Designing a Minibinder for a DUF6036 Domain-Containing Protein

Target, a DUF6036 domain-containing protein: MNKDLKEFLKSFNAQKVEYMIVGGIAVAYYGYPRYTGDIDVWVKKSRENANKIISAINNFGYAGLDLSIEELIKDNMVFQLGVEPNRIDMITDVDGLTYDEAEKNKKEVLIEDVETYMISLADLKKNKKASGRHKDLEDIENLP

Starting binder: GLSKKERYLARLRELQEEEQRRLEALGDPSRVIVEGMPLSEIPEDNEEEDVRSYPYIYLRIRPRER

In silico complex, binder last:
């Protein structure tokens, strides 16, 4: 995990943003390490959390970003931050789960000395099954 | 000519416009935002400095695809 990604997650934690890591990093955590250039961060859709996200981005060093609460609470949106060399994808929905369902099972994990919140293994499998792409079903085969 | 701050703002605008044109040419409905550091944090010395090295953030907002 590169330095900019660590600083991003530390800023999210400092502002108490409600989030869970999903996607490729979660697969690597439970299955086996694999190379990924991106992180997928599932964020809770609420006005309170949207304010925290905006504050976290401001404290990360980009105050004045034209990103609104109204955008952050829309269903099925992706917010792709181009931070060299990696991309950070904030997403408001995943397939097969609600945030409140998954939040109850979330895991608190250390990734390279950064405290993070991660989707549970069971919920990761639900998400991959609901998405149903060949890659997603293959990921399920390689999870315990 | 242009001040350092004016050149920095012009660069940010150019980056945003170039990416927006690229996405429109591809039929991509994404909204693109380019934002820089606060202007008050730009060093006031060395007016001739190349502002292309100054940091910025690129954000692409789009609907999620299944």
């Amino acid at each position: 995990m590169n330095k900019d990604l660590k600083e991003f997650l530390k800023s999210f934690n400092a502002q108490k943003v409600e989030y869970m890591i999903v996607g490729g990093i979660a697969v690597a955590y439970y299955g086996y390490p694999r190379y990924t250039g991106d992180i997928d961060v599932w964020v809770k859709k609420s006005r309170e959390n949207a304010n925290k996200i905006i504050s976290a981005i401001n404290n990360f060093g980009y105050a004045g970003l034209d990103l609104s609460i109204e955008e952050l609470i829309k269903d099925n949106m992706v917010f792709q931050l181009g931070v060299e060399p990696n991309r950070i994808d904030m997403i408001t929905d995943v397939d097969g789960l609600t945030y409140d369902e998954a939040e109850k099972n979330k895991k608190e994990v250390l990734i390279e000395d950064v405290e993070t919140y991660m989707i549970s293994l069971a919920d990761l499998k639900k998400n991959k099954k609901a998405s149903g792409r060949h890659k997603d079903l293959e990921d399920i085969e390689n999870l315990p | 000519g242009l001040s350092k701050k004016e050149r920095y703002l012009a660069r940010l605008r150019e980056l945003q416009e170039e990416e927006q044109r690229r996405l429109e040419a591809l039929g991509d409905p994404s909204r693109v935002i380019v934002e820089g550091m606060p202007l008050s944090e730009i060093p006031e010395d060395n007016e001739e400095e190349d502002v292309r090295s100054y940091p910025y953030i690129y954000l692409r907002i789009r609907p999620r695809e299944r």

All structures and binding changes described here were computed, and none was confirmed by measurement.

Mutant 1. The starting binder, the first reference, received I to V at position 57, Y to V at 58 and L to K at 59, all in its second strand. I57 had touched target Y62 and L81, Y58 had paired backbones with target G82, and L59 had rested against target L65, L67, F79 and L81. The predicted consequence for binding was a large loss. No reliable complex emerged, plausibly because lysine put a charge among hydrophobic side chains.

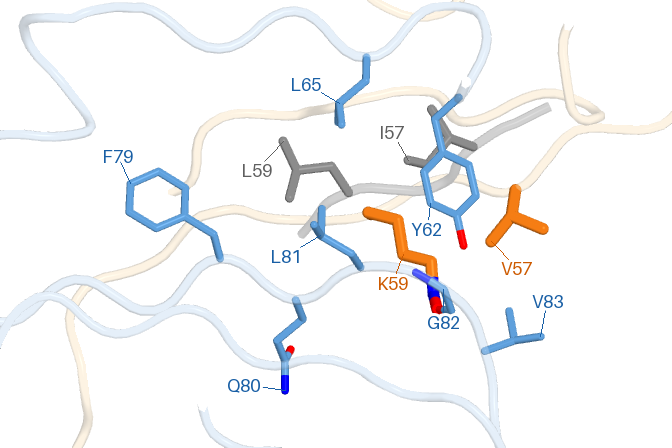
Mutations L to K at 59 and I to V at 57 near target Y62 and L81, with old side chains gray, new ones orange and target residues blue. The close-ups each come from a single predicted structure, whose polar contacts are dashed; the text goes by what most predictions agree on, which may be fewer bonds.

Mutant 2. The mutations were E to R at position 35, Y to I at 58, L to V at 59 and R to K at 64. First-strand E35 had touched target G64 and L65, while loop residue R64 had hydrogen-bonded to target N76 and D93 and formed a salt bridge with D95. Adding these was expected to weaken binding. The binder's placement was uncertain; valine may have underfilled the hydrophobic patch, and lysine offered fewer hydrogen bonds than arginine.

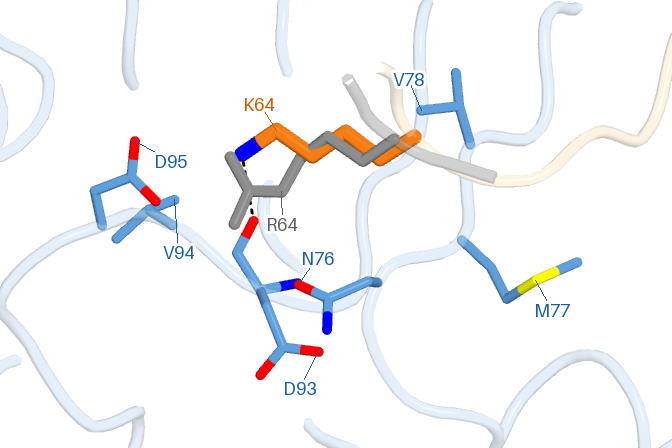
R to K at 64 near target N76, D93 and D95.

Mutant 3. This combined I to Y at position 33, L to M at 59, R to H at 60 and R to K at 62. I33 had touched target L65 and D66, and both arginines had hydrogen-bonded to target Q80. It was modelled to bind about as tightly as the reference and was not kept. Y33 bonded to target D66's backbone, and flexible M59 retained most hydrophobic contacts. H60 and K62 lost the side-chain bonds but preserved backbone pairing, which perhaps mattered more.

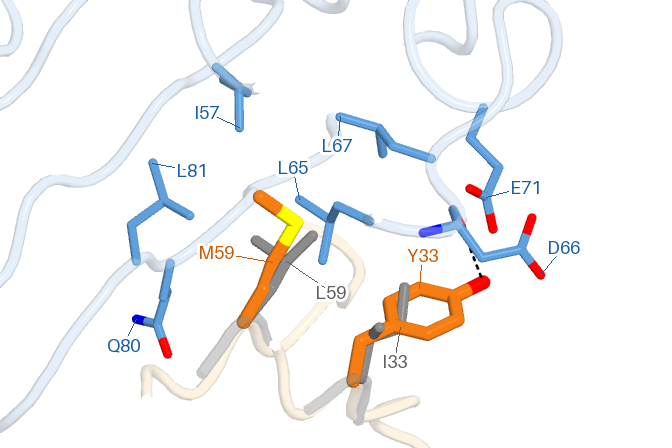
L to M at 59 and I to Y at 33 near target L65, D66 and L67.

Mutant 4. Next came I to L at position 33, Y to N at 56 and L to F at 59. Y56 had only grazed target Y62. The variant was predicted to bind less strongly. No dependable arrangement was found, and the rigid ring at 59 may have fitted poorly.

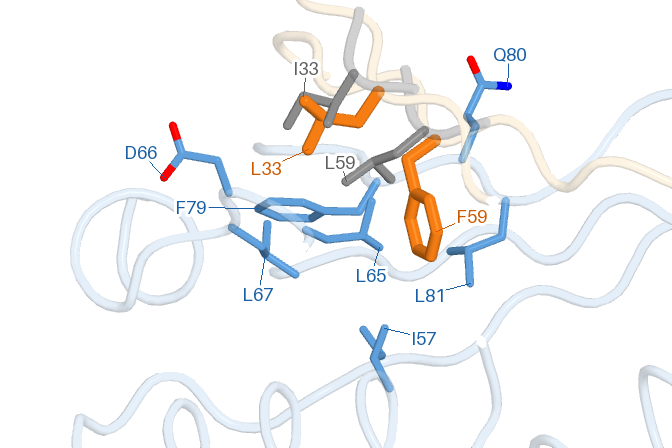
L to F at 59 and I to L at 33 near target L65 and F79.

Mutant 5. This carried G to A at position 36, I to M at 57, Y to F at 58 and R to I at 62. G36 had brushed target Y62, and R62 had lain across target V78 and Q80. The computed effect on complex formation was a large loss. Without a trustworthy structure, no single mutation could be blamed.

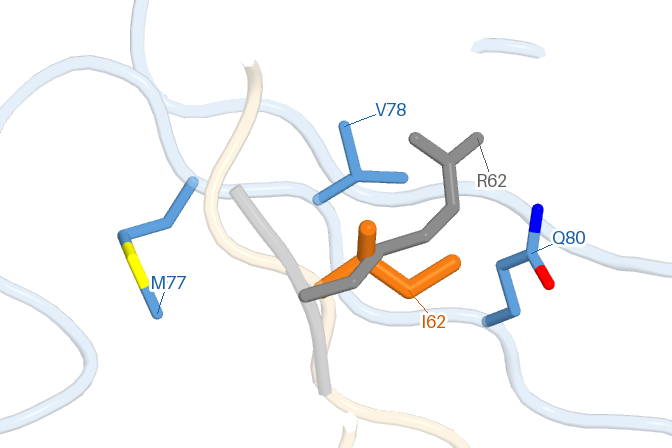
R to I at 62 near target V78 and Q80.

Mutant 6. Y to F at position 58 was tested alone, removing the hydroxyl from a residue paired with target G82. Binding was expected to be little different, and the reference stayed. F58 kept the pairing, consistent with a bond that needed only backbone atoms.

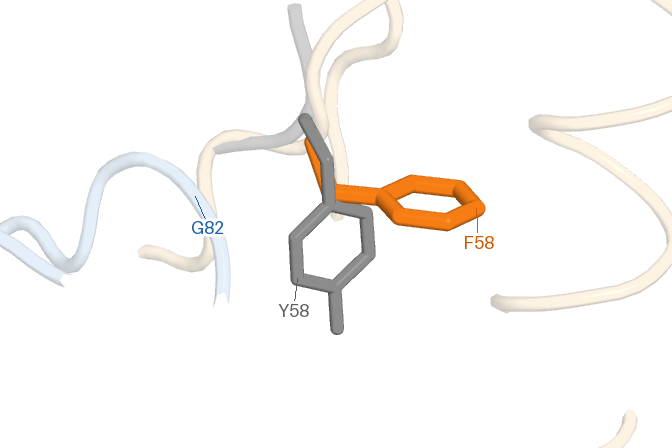
Y to F at 58 beside target G82.

Mutant 7. The mutations were R to Y at position 31, I to K at 33, P to T at 63 and R to Q at 66. R31 had formed salt bridges with target D66 and E71, and R66 with target D95. The variant was modelled to bind far less tightly than the reference. It could not be placed reliably; losing two partners for acidic residues may have contributed.

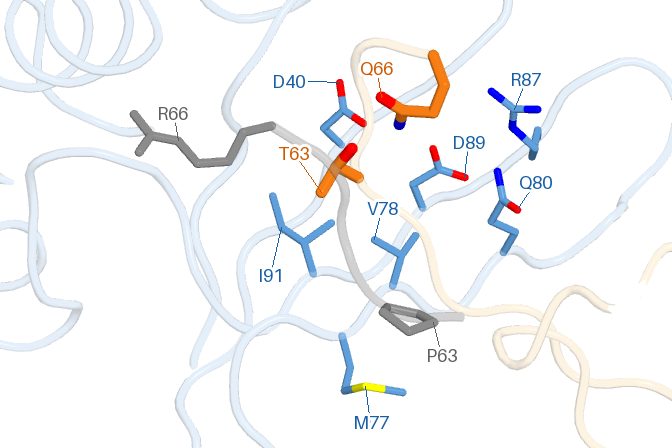
R to Q at 66 and P to T at 63, overlaid on the reference pose, with target V78, Q80 and D89.

Mutant 8. This joined E to L at position 35, S to N at 53 and Y to F at 58. E35 had touched target G64 and L65, whereas loop residue S53 had no lasting contact. Predicted to bind more strongly, it became the reference, carrying all three mutations forward. L35 lay against target Y62 and A63, and binder G36 gained a backbone bond to A63, although binder R31 released target D66. With F58 neutral alone and N53 out of contact, hydrophobic L35 was the likeliest cause.

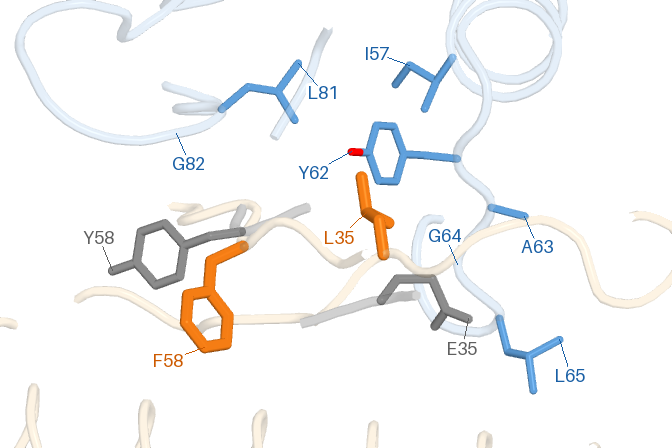
E to L at 35 and Y to F at 58 near target Y62, A63 and G82.

Mutant 9. The binder received I to L at position 33, Y to F at 56, L to F at 59 and R to E at 62. I33 had touched target D66 and L67, and L59 target L67 and F79 through L81. The predicted result was a large loss of binding. No credible complex formed, leaving bulk at 59 and charge reversal at 62 as suspects.

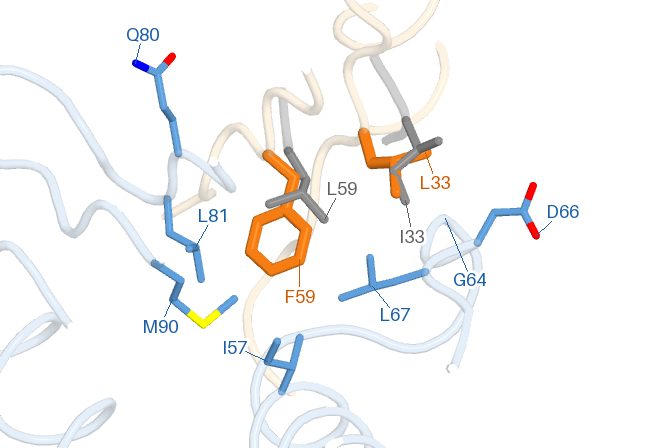
L to F at 59 and I to L at 33 near target D66, L67 and L81.

Mutant 10. This carried L to F at position 35, R to Q at 60 and R to N at 64. The old residues' target partners had included Y62, G82 and D95, respectively. These mutations were expected to make binding much weaker. F35 touched more of the target, but Q60 lost the bond to target G82, and N64 no longer reached target D93, V94 or D95. The short, uncharged asparagine was a likely cause.

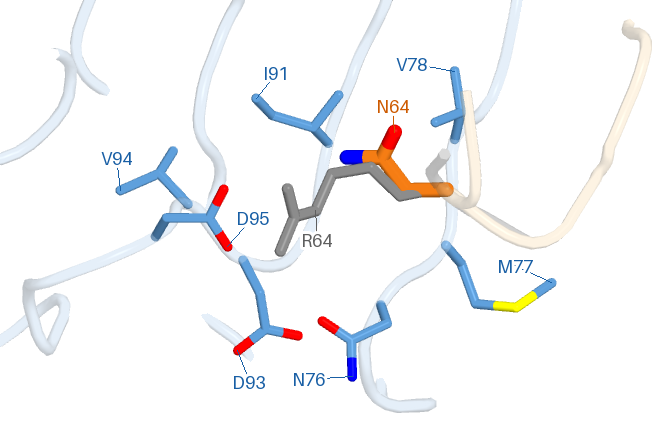
R to N at 64 near target N76, D93 and D95.

Mutant 11. I to T at position 57 altered a residue touching target Y62, L81 and G82. Taken alone, it was modelled to bind about as tightly as the reference and was not retained. T57 touched only target Y62, suggesting that the other contacts were dispensable.

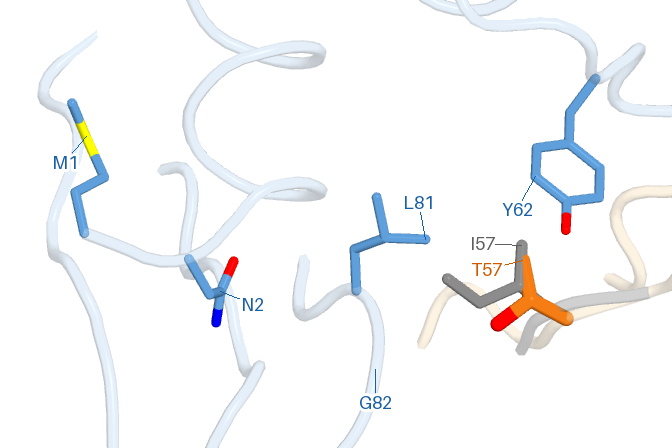
I to T at 57 near target Y62 and L81.

Mutant 12. The mutations were G to A at position 36, R to K at 60, R to H at 62 and P to T at 63. G36 had paired with target A63, and P63 had skimmed target N76 through V78. The variant was predicted to bind less strongly. K60 and H62 kept their backbone bonds, but A36 lost its own, and binder L35 and P38 slipped off target A63. The added methyl may have disturbed that close approach.

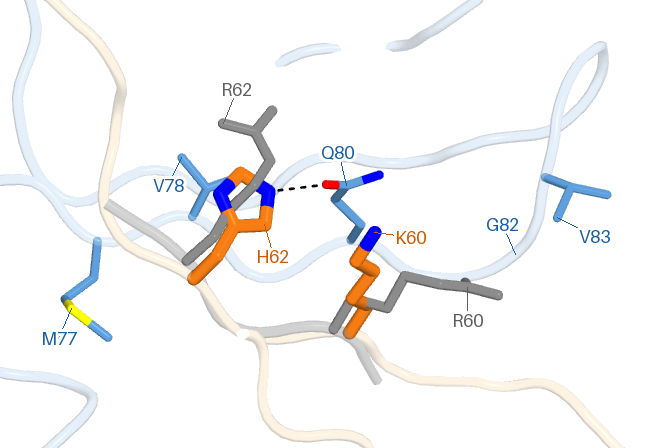
R to H at 62 and R to K at 60 near target V78 and Q80.

Mutant 13. This combined G to L at position 36, L to W at 59 and R to M at 66, whose target partners had included A63, F79 and D95, respectively. The computed consequence was a large loss of binding. No convincing pose remained, possibly because both enlarged residues, at 36 and 59, crowded the interface.

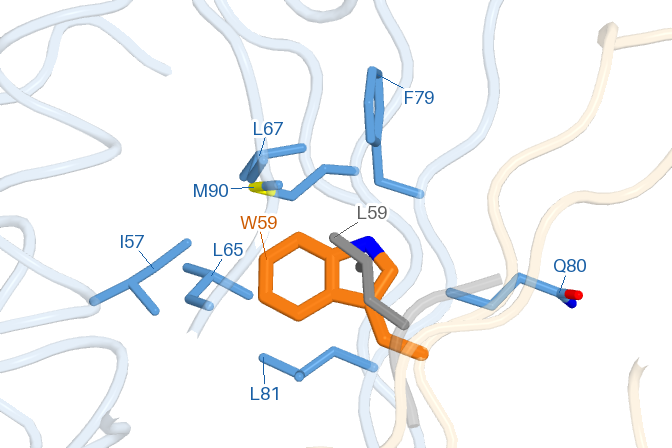
L to W at 59 near target L67, F79 and L81.

Mutant 14. Next came F to H at position 58, L to Q at 59, R to F at 60 and R to P at 64. F58, R60 and R64 had paired backbones with target G82, Q80 and N76. Adding these was expected to weaken binding greatly. The complex was uncertain, but proline's missing amide hydrogen and polar glutamine on the hydrophobic patch were plausible reasons.

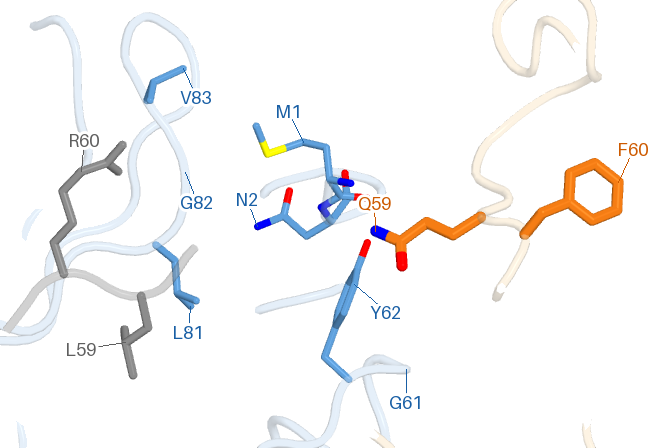
L to Q at 59 and R to F at 60, overlaid on the reference pose, with target Y62, L81 and G82.

Mutant 15. This carried G to K at position 36, R to M at 60, I to F at 61 and R to Q at 64. I61 had leaned on target F79. The variant was modelled to bind far less tightly than the reference. Its placement was unreliable; crowding at 36 or lost charge at 64 may have contributed.

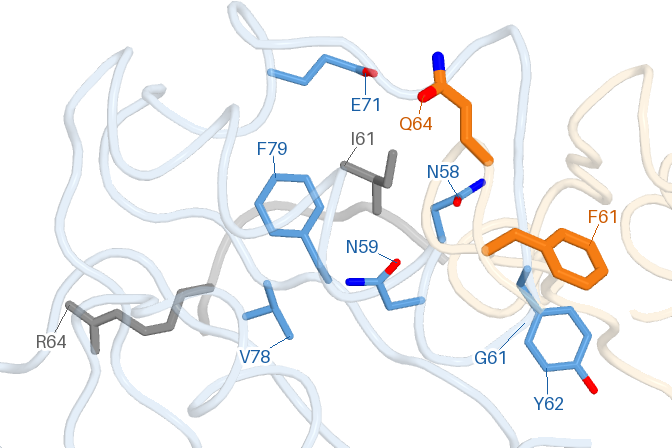
R to Q at 64 and I to F at 61, overlaid on the reference pose, with target E71, V78 and F79.

Mutant 16. The mutations were L to I at position 59, I to S at 61, R to F at 64 and E to L at 65. L59 and I61 had shared target F79, while E65 had no stable partner. The variant was predicted to bind much less strongly. No dependable structure resulted, perhaps because hydrophobic packing and the salt bridge to target D95 suffered together.

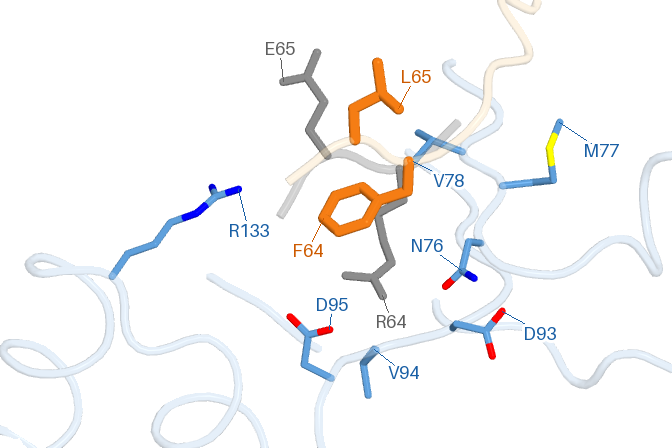
R to F at 64 and E to L at 65 near target N76, D95 and R133.

Mutant 17. R to L at position 60 replaced a residue bonded to the backbones of target Q80 and G82. The predicted consequence was a gain in binding, and this mutant became the reference. L60 kept the pairing with target Q80 and also nestled against that residue. Compact nonpolar packing may have been worth more than the lost bond to target G82.

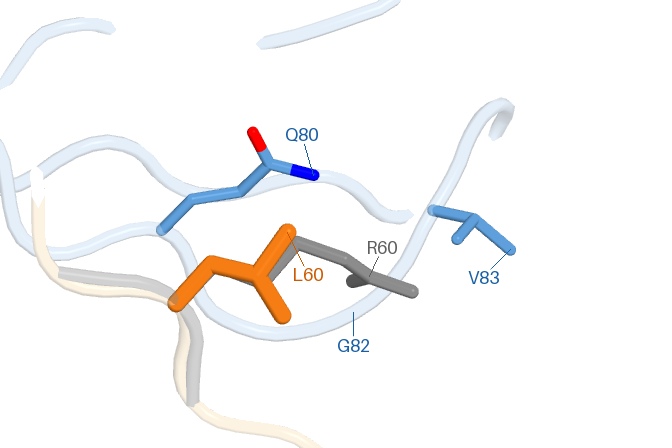
R to L at 60 near target Q80, G82 and V83.

Mutant 18. P to Y at position 38 changed a loop residue resting on target G61, Y62 and A63. This was expected to make binding weaker. Y38 bonded to the backbones of target N58 and N59 but left Y62, and binder L35 lost target A63. The new bonds apparently did not make up for proline's fit or rigidity.

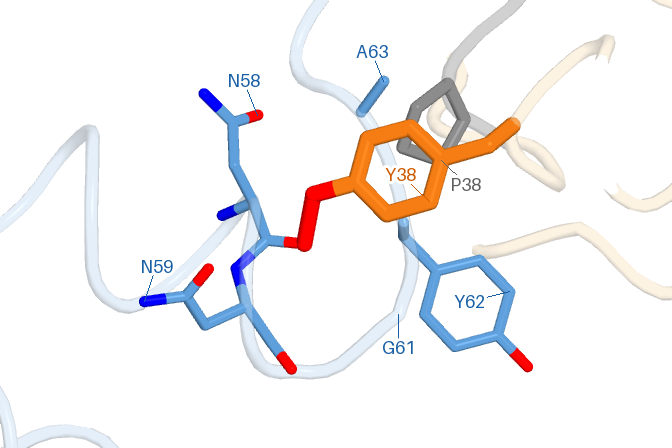
P to Y at 38 near target N58, N59 and A63.

Mutant 19. This joined R to Y at position 11 and Q to R at 16, both helical, with P to R at 55 and E to A at 65, both in loops. Q16 had grazed target D66 and P55 target Y62; the others had no lasting contact. It was modelled to bind more tightly than the reference, and all four were kept. Of these, only R55 engaged the target steadily, bonding to the backbone of its G61 and lying against its Y62, a likely explanation that was never tested alone.

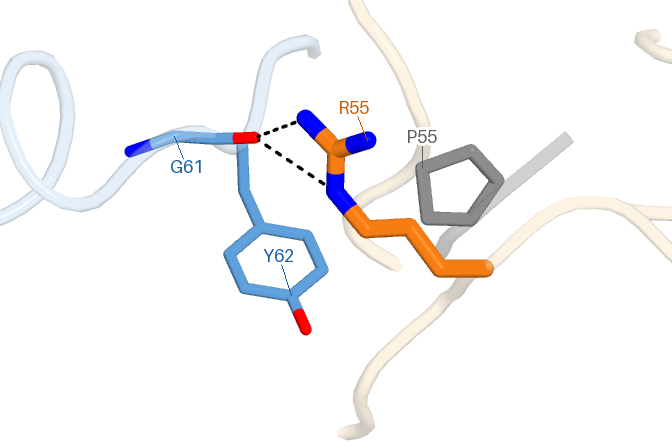
P to R at 55 near target G61 and Y62.

Mutant 19, which inherited the mutations of mutants 8 and 17, was the best design overall. It had a confidently modelled interface and was predicted to bind far better than the start.

Final binder: GLSKKERYLAYLRELREEEQRRLEALGDPSRVIVLGMPLSEIPEDNEEEDVRNYRYIFLLIRPRAR

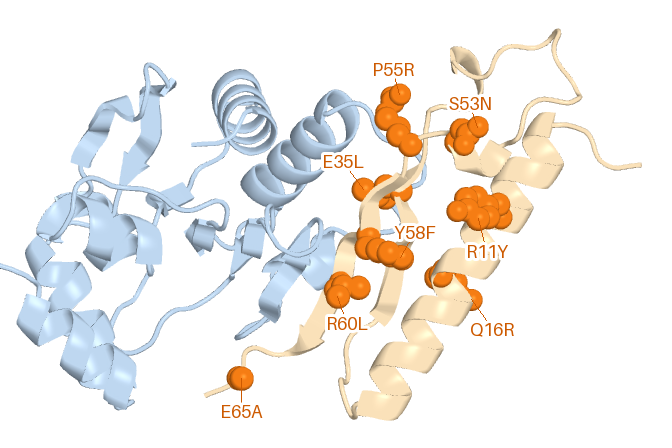
The final complex, with the target pale blue, the binder pale orange and side chains that differ from the start as orange spheres.

The predictions favored a binder whose positions 58, 60, 62 and 64 paired backbones with target G82, Q80, V78 and N76. Between them, binder I57, L59 and I61 covered target Y62, L81 and F79, although threonine was tolerated at 57. Leucine was preferred to arginine at 60, and arginine at 64 supplied the reach and charge for target D93 and D95. Around target G61 through L65, the models favored leucine at 35, glycine at 36, proline at 38 and probably arginine at 55.

The predictions argued against tyrosine at 38, adding a side chain at 36, replacing R64, or exchanging L59 for polar, aromatic or beta-branched residues; only methionine appeared tolerated there. Except at 38, these cautions came from combined mutations and remained inferences.